# Recognizing a Helix of a Phage Coil-Containing Protein

A lone tyrosine sits amid aliphatic and charged side chains on the C-terminal helix of the target, a coil-containing protein from unclassified Caudoviricetes (possibly one domain of it). A 94-residue minibinder meets this surface with its first and third helices. Every structure and binding outcome described here is computed, not measured.

Target: MNTKDLNIIRTEHEINAIIFAVDGGWVKRRNLRAKLVDATNRLINERIDALRKEIRKLKAEGKKERDLIGMYSQITMLEIRKI

Starting binder: SEREERIKKIIENLEKILSLMKERLEEKKKEHEKNPSKNSEEKERIIKEIDELIKEYERKLEEVKKEKDIEEIKNIQFQIVDIEKKIEILFNQL

Backbone model:
């Protein structure tokens, strides 16, 4: 399972759990948005941490930072997607 | 604030990427100067195109620095990613 598939599955599960809580009257609408934001940002941070860990591994293996530009770009894209 | 800190991190990452692209271009320019005989004209064209794209990246980065709206920064980021992809393709041709 690749990172994209894992991220989609976790997001759908969390969204469904929030919808269930709202339907049951357990969570006010404002709290629902906050929980969705928190869940989304946690998933994004996990992906950023994984990328940073891989960058450290590749640098330790002798890769030059200028050859890792694509990974730094992915981190930037993830930072901008946080809500 | 958390928004200001987030925007600062984005700018820092973009500046890191810019620095790395400039370093790679300078390295490729030096390699070309040492061994200019084969495919020299095509490589010079590619190097010039990368330089122009880096200048465009710099202009977009300045737009990000002036912008306070995170949604507008997202729009500029899509353009920056496109520039990064073009530069990477060109580097692979050198």
């Amino acid at each position: 399972m690749n990172t994209k598939d894992l991220n989609i599955i976790r997001t759908e599960h969390e969204i469904n759990a929030i919808i269930f809580a709202v339907d049951g009257g357990w969570v006010k609408r404002r709290n629902l948005r906050a929980k969705l934001v928190d869940a989304t940002n946690r998933l994004i941070n996990e992906r950023i941490d994984a990328l940073r860990k891989e960058i450290r591994k590749l640098k330790a293996e002798g890769k030059k930072e200028r050859d890792l530009i694509g990974m730094y770009s992915q981190i930037t894209m993830l930072e901008i997607r946080k809500i | 604030s958390e928004r200001e800190e987030r925007i600062k991190k984005i700018i820092e990452n973009l500046e890191k990427i810019l620095s790395l692209m400039k370093e790679r271009l300078e390295e490729k320019k030096k390699e070309h100067e040492k061994n200019p005989s084969k495919n020299s004209e095509e490589k010079e064209r590619i190097i010039k195109e990368i330089d122009e794209l880096i200048k465009e990246y710099e202009r977009k980065l300045e737009e990000v620095k002036k912008e306070k709206d995170i949604e507008e920064i997202k729009n500029i980021q899509f353009q920056i990613v496109d520039i990064e992809k073009k530069i990477e393709i060109l580097f692979n041709q050198l």

All mutations are in the binder. Each mutant is made from, and compared with, the working design, the best so far.

## 1. Mutant N13Y/I17L

In helix 1, Asn13 grazes the target's Ile75, Thr76 and Glu79, while Ile17 rests against its Tyr72 and Ser73. One would expect this mutant to bind more weakly. No reliable pose emerges, so crowding by the new ring or a misfit of leucine remains conjecture.

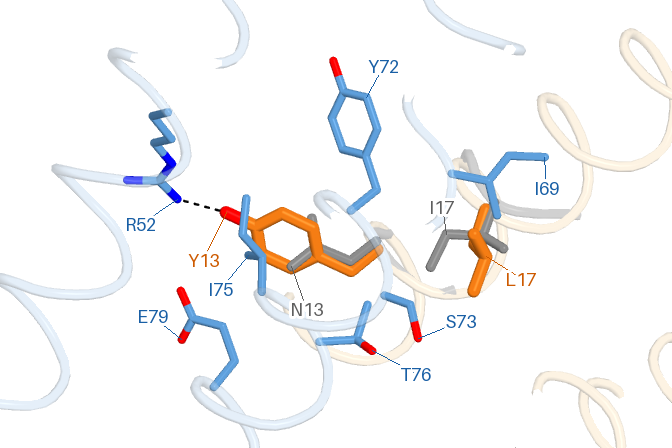
N13Y/I17L near target Tyr72, Ser73 and Thr76, with old side chains gray, new ones orange and target residues blue. Dashes in these pictures mark polar contacts in a single prediction; only those that persist from model to model count as bonds in the text.

## 2. Mutant R24A/I73Y

Arg24 in helix 1 lies against target Arg66; Ile73 in helix 3 brushes target Ile80. According to the prediction, the mutant holds the target less well. Its placement is uncertain, and either lost packing or added bulk could be responsible.

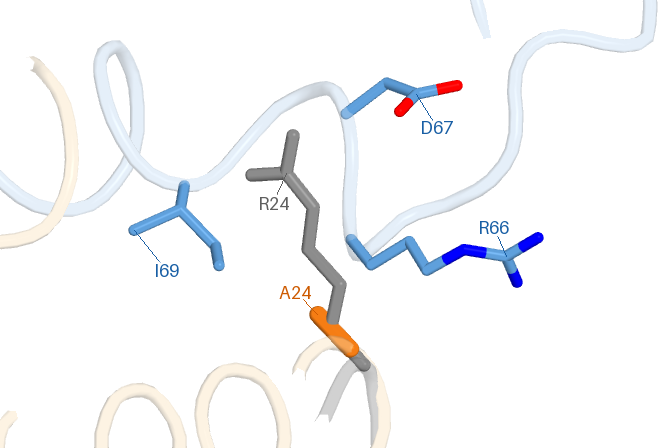
R24A with target Arg66, Asp67 and Ile69.

## 3. Mutant I10M/E84A

Ile10 in helix 1 contacts target Glu79 and Ile80, and Glu84 in helix 3 hydrogen-bonds to target Ser73. If both mutations were made, binding would probably be compromised. The model yields no dependable arrangement. Alanine cannot keep the side-chain hydrogen bond, but methionine may share the blame.

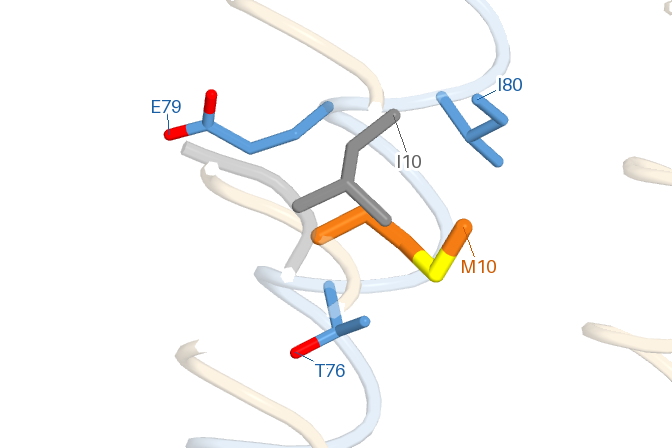
I10M with target Thr76, Glu79 and Ile80.

## 4. Mutant R6K

Arg6 in helix 1 hydrogen-bonds to the backbone of target Glu79, Ile80 and Lys82, and leans on Lys82. One would expect the lysine variant to bind about as tightly. It retains only the bond to Lys82, while binder Glu23 gains contact with target Arg66. Arginine's wider network appears dispensable, though it stays for now.

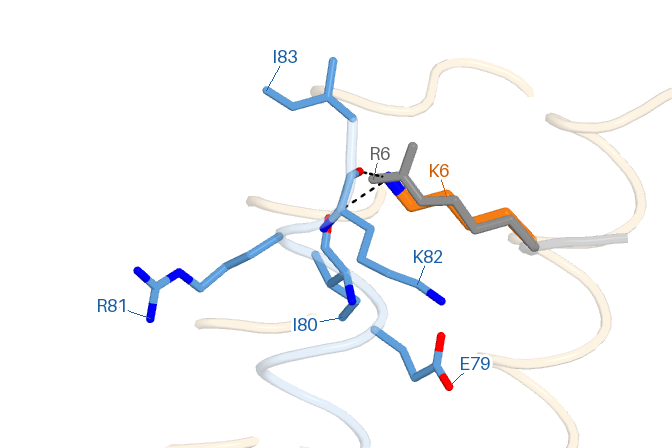
R6K with target residues Glu79 through Ile83.

## 5. Mutant R6W/N13Q

This pair replaces the backbone-binding Arg6 and the loosely engaged Asn13. The prediction makes the mutant better at holding the target, and it becomes the working design. Trp6 bonds to the backbone of target Glu79 and covers Ile80, Gln13 hydrogen-bonds to target Thr76, and binder Lys9 forms a salt bridge with Glu79. Glutamine's reach and tryptophan's broad surface may each help.

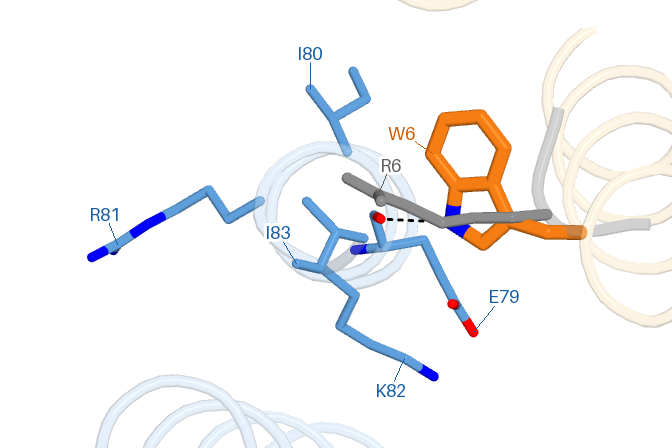
R6W with target residues Glu79 through Ile83.

## 6. Mutant I17A

Ile17 packs against target Tyr72 and Ser73. If it were cut back to alanine, binding would probably be severely compromised. No trustworthy pose remains. This isolated change suggests that nonpolar bulk beside the tyrosine is central, since a methyl group would leave a gap.

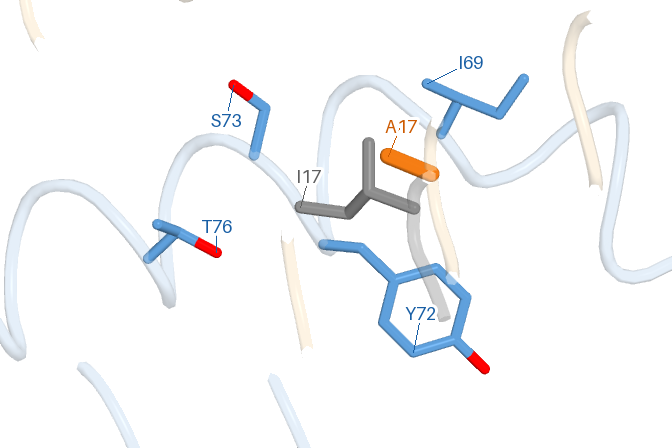
I17A with target Ile69, Tyr72, Ser73 and Thr76.

## 7. Mutant M21I

Met21 in helix 1 touches target Ile69. One would expect the isoleucine variant to bind more tightly, and the mutation is carried forward. The partner remains Ile69, so the contacts alone do not explain the gain; a stiffer, branched side chain may fit at less entropic cost.

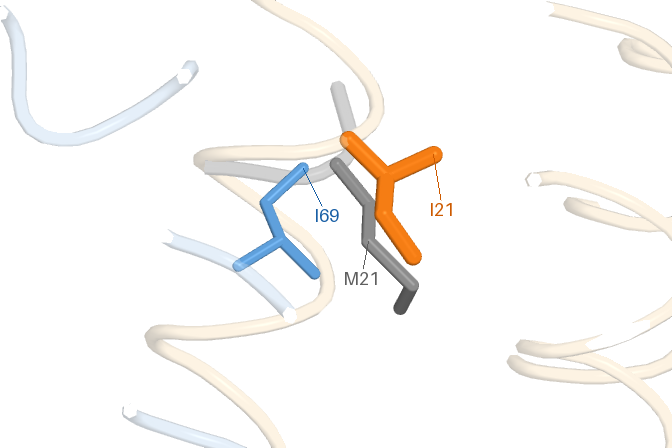
M21I with target Ile69.

## 8. Mutant K16H/E88N

Lys16 in helix 1 forms a salt bridge with target Glu65 and lies along Tyr72; Glu88 in helix 3 has no lasting target contact. According to the prediction, the mutant holds the target about equally well, and it is set aside. His16 hydrogen-bonds to Glu65 and still meets Tyr72, plausibly standing in for lysine. Asn88 remains unengaged.

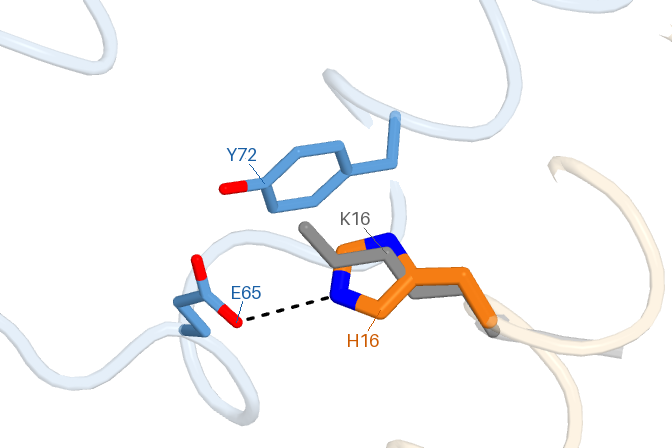
K16H with target Glu65 and Tyr72.

## 9. Mutant E72I

The binder's Glu72, in helix 3, makes no persistent contact with the target. If it became isoleucine, binding would probably be little affected. The new side chain also finds no partner, as befits a position outside the interface, and is not kept.

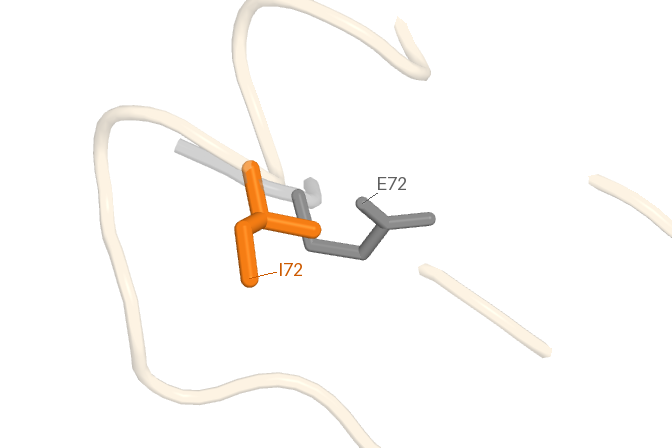
E72I, with no target residue near enough to draw.

## 10. Mutant E27Q

Glu27 in helix 1 packs and forms a salt bridge with target Arg66, but also lies near the like-charged Asp67. One would expect much the same affinity with glutamine, so the working design stands. Gln27 preserves the packing; losing an attraction and a repulsion together may roughly balance.

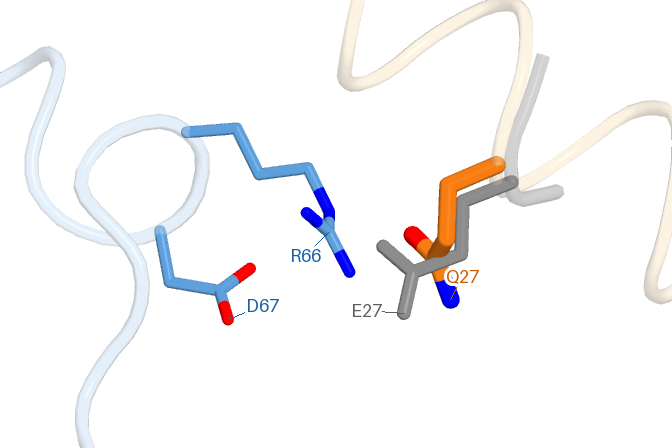
E27Q with target Arg66 and Asp67.

## 11. Mutant K16H/Q77M

Lys16 engages target Glu65 and Tyr72, while Gln77 in helix 3 now touches target Ile80. The predicted hold on the target improves, and both mutations are adopted. His16 keeps both partners. Binder Met77 meets Ile80, joined by binder Phe78, although several other contacts lapse. Given the neutral result of mutant 8, nonpolar cover for Ile80 is the likelier cause, but Q77M is not tested alone.

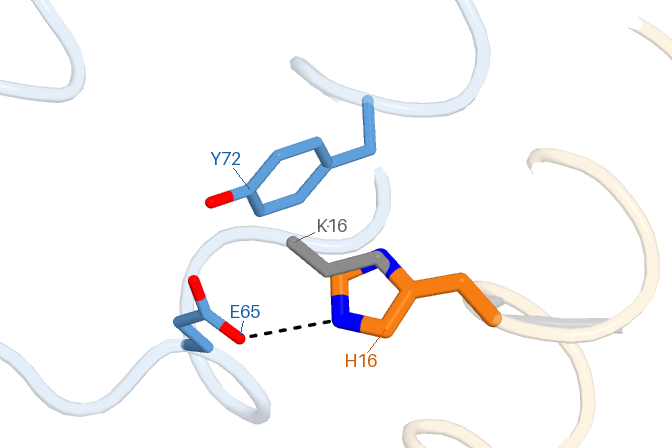
K16H with target Glu65 and Tyr72.

## 12. Mutant I17V/F91V

Ile17 rests on target Tyr72, and Phe91 in helix 3 skims target Ile69. If both were shortened to valine, binding would probably suffer. Val17 hardly reaches Ile69 or Tyr72, Val91 has no steady partner, and binder His16 slips off Tyr72. This agrees with a need for bulk at position 17, though F91V may contribute.

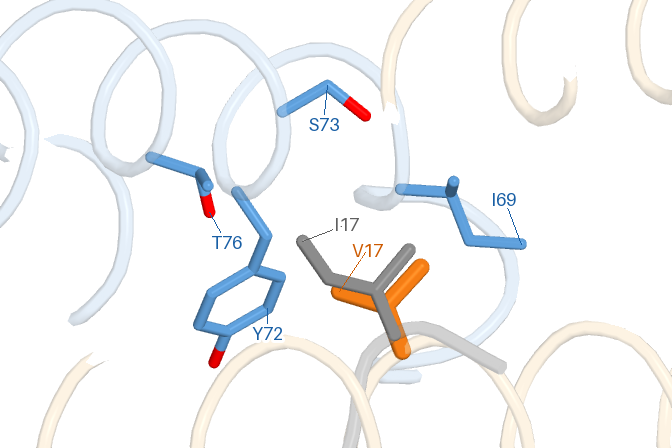
I17V with target Ile69, Tyr72, Ser73 and Thr76.

## 13. Mutant M77A/V81M

In helix 3, binder Met77 contacts target Ile80, and binder Val81 contacts the target's own Met77. One would expect this mutant to bind about as tightly, and it is not retained. Ala77 still touches Ile80, as binder Lys74 now does, while Met81 lies against target Ser73. Repacking may compensate, so methionine at binder position 77 seems replaceable.

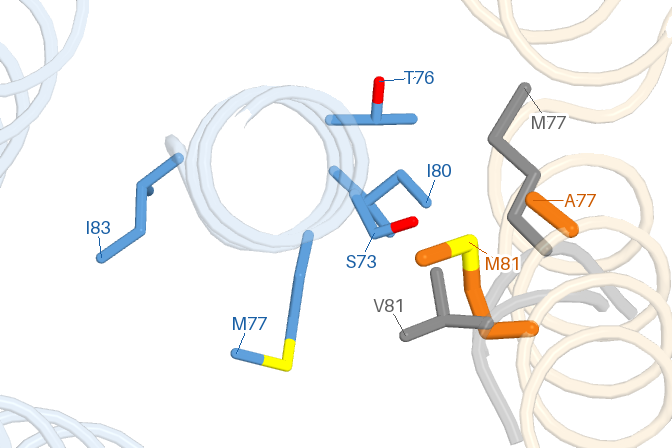
M77A/V81M with target Ser73, Thr76, Met77 and Ile80.

## 14. Mutant Q13T/E88N

Gln13 hydrogen-bonds to target Thr76, while Glu88 now grazes target Ile69 and Gly70. According to the prediction, the mutant is worse at holding the target. Thr13 only brushes Thr76, Asn88 only brushes Gly70, and binder His16 loses Tyr72. Since mutant 8 tolerated E88N, threonine's short reach is the more plausible cause.

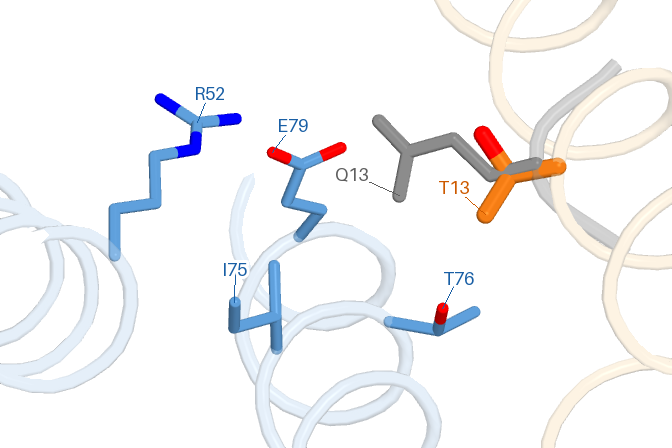
Q13T with target Arg52, Ile75, Thr76 and Glu79.

## 15. Mutant W6K/E27Q

Trp6 bonds to the backbone of target Glu79; Glu27 pairs with target Arg66, close to Asp67. If both mutations were made, binding would probably be improved, so they enter the working design. Lys6 scarcely touches target Lys82, Gln27 packs on and hydrogen-bonds to Arg66, and binder Lys74 regains target Ile80. Keeping a bond without the repulsion may help, but E27Q alone was neutral earlier, so neither mutation earns sole credit.

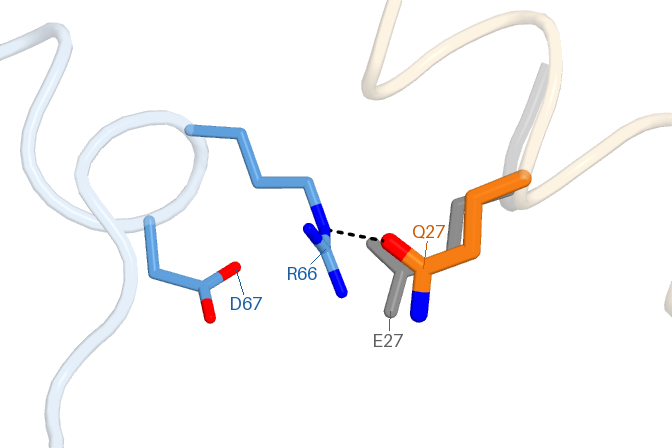
E27Q with target Arg66 and Asp67.

## 16. Mutant I10V/R24Q

Ile10 contacts target Glu79, Ile80 and Ile83, and Arg24 lies against target Arg66. One would expect essentially unchanged binding, and the mutant is left aside. Val10 loses only Ile83, Gln24 still meets Arg66, and Gln27 loses its hydrogen bond. New bonds from binder Lys6 and Lys74 to the target's terminal backbone may offset these losses.

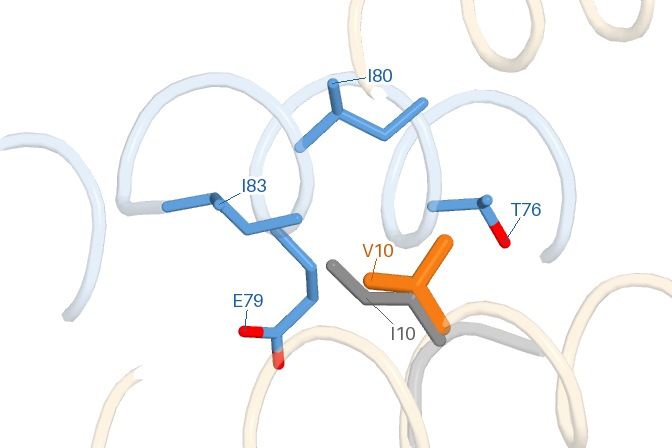
I10V with target Thr76, Glu79, Ile80 and Ile83.

## What the target asks of a binder

The best design overall is mutant 15, carrying R6K/N13Q/K16H/M21I/E27Q/Q77M relative to the start. It is predicted to bind far better, with a confidently modelled interface.

Final binder: SEREEKIKKIIEQLEHILSLIKERLEQKKKEHEKNPSKNSEEKERIIKEIDELIKEYERKLEEVKKEKDIEEIKNIMFQIVDIEKKIEILFNQL

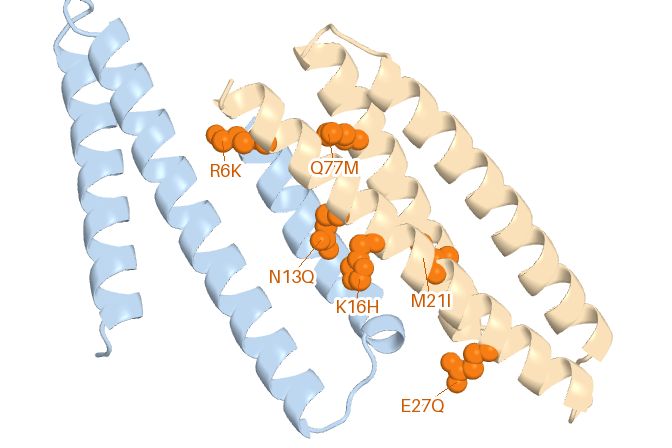
The final complex, with the target pale blue, the binder pale orange and side chains that differ from the start as orange spheres.

The predictions favor a nonpolar stripe on binder helix 1: Ile17 against target Tyr72, Ile21 against Ile69, Leu20 touching both, Leu14 on Thr76, and isoleucine or valine at position 10 beside Ile80. From helix 3, binder Met77, Phe78 and Val81 cover the target's Ile80 and Met77.

Around this core, the favored designs offer polar partners: His16 for target Glu65, Glu23 and Gln27 for Arg66, and Glu84 for Ser73. Glutamine is preferred at binder position 13, although its bond to Thr76 is absent from the final model. Position 6 accepts varied side chains.

Above all, the predictions argue against shrinking Ile17. Tyrosine or threonine at 13, tyrosine at 73, methionine at 10, leucine at 17, valine at 91 and alanine at 24 or 84 also warrant caution, though each was tried only alongside another mutation.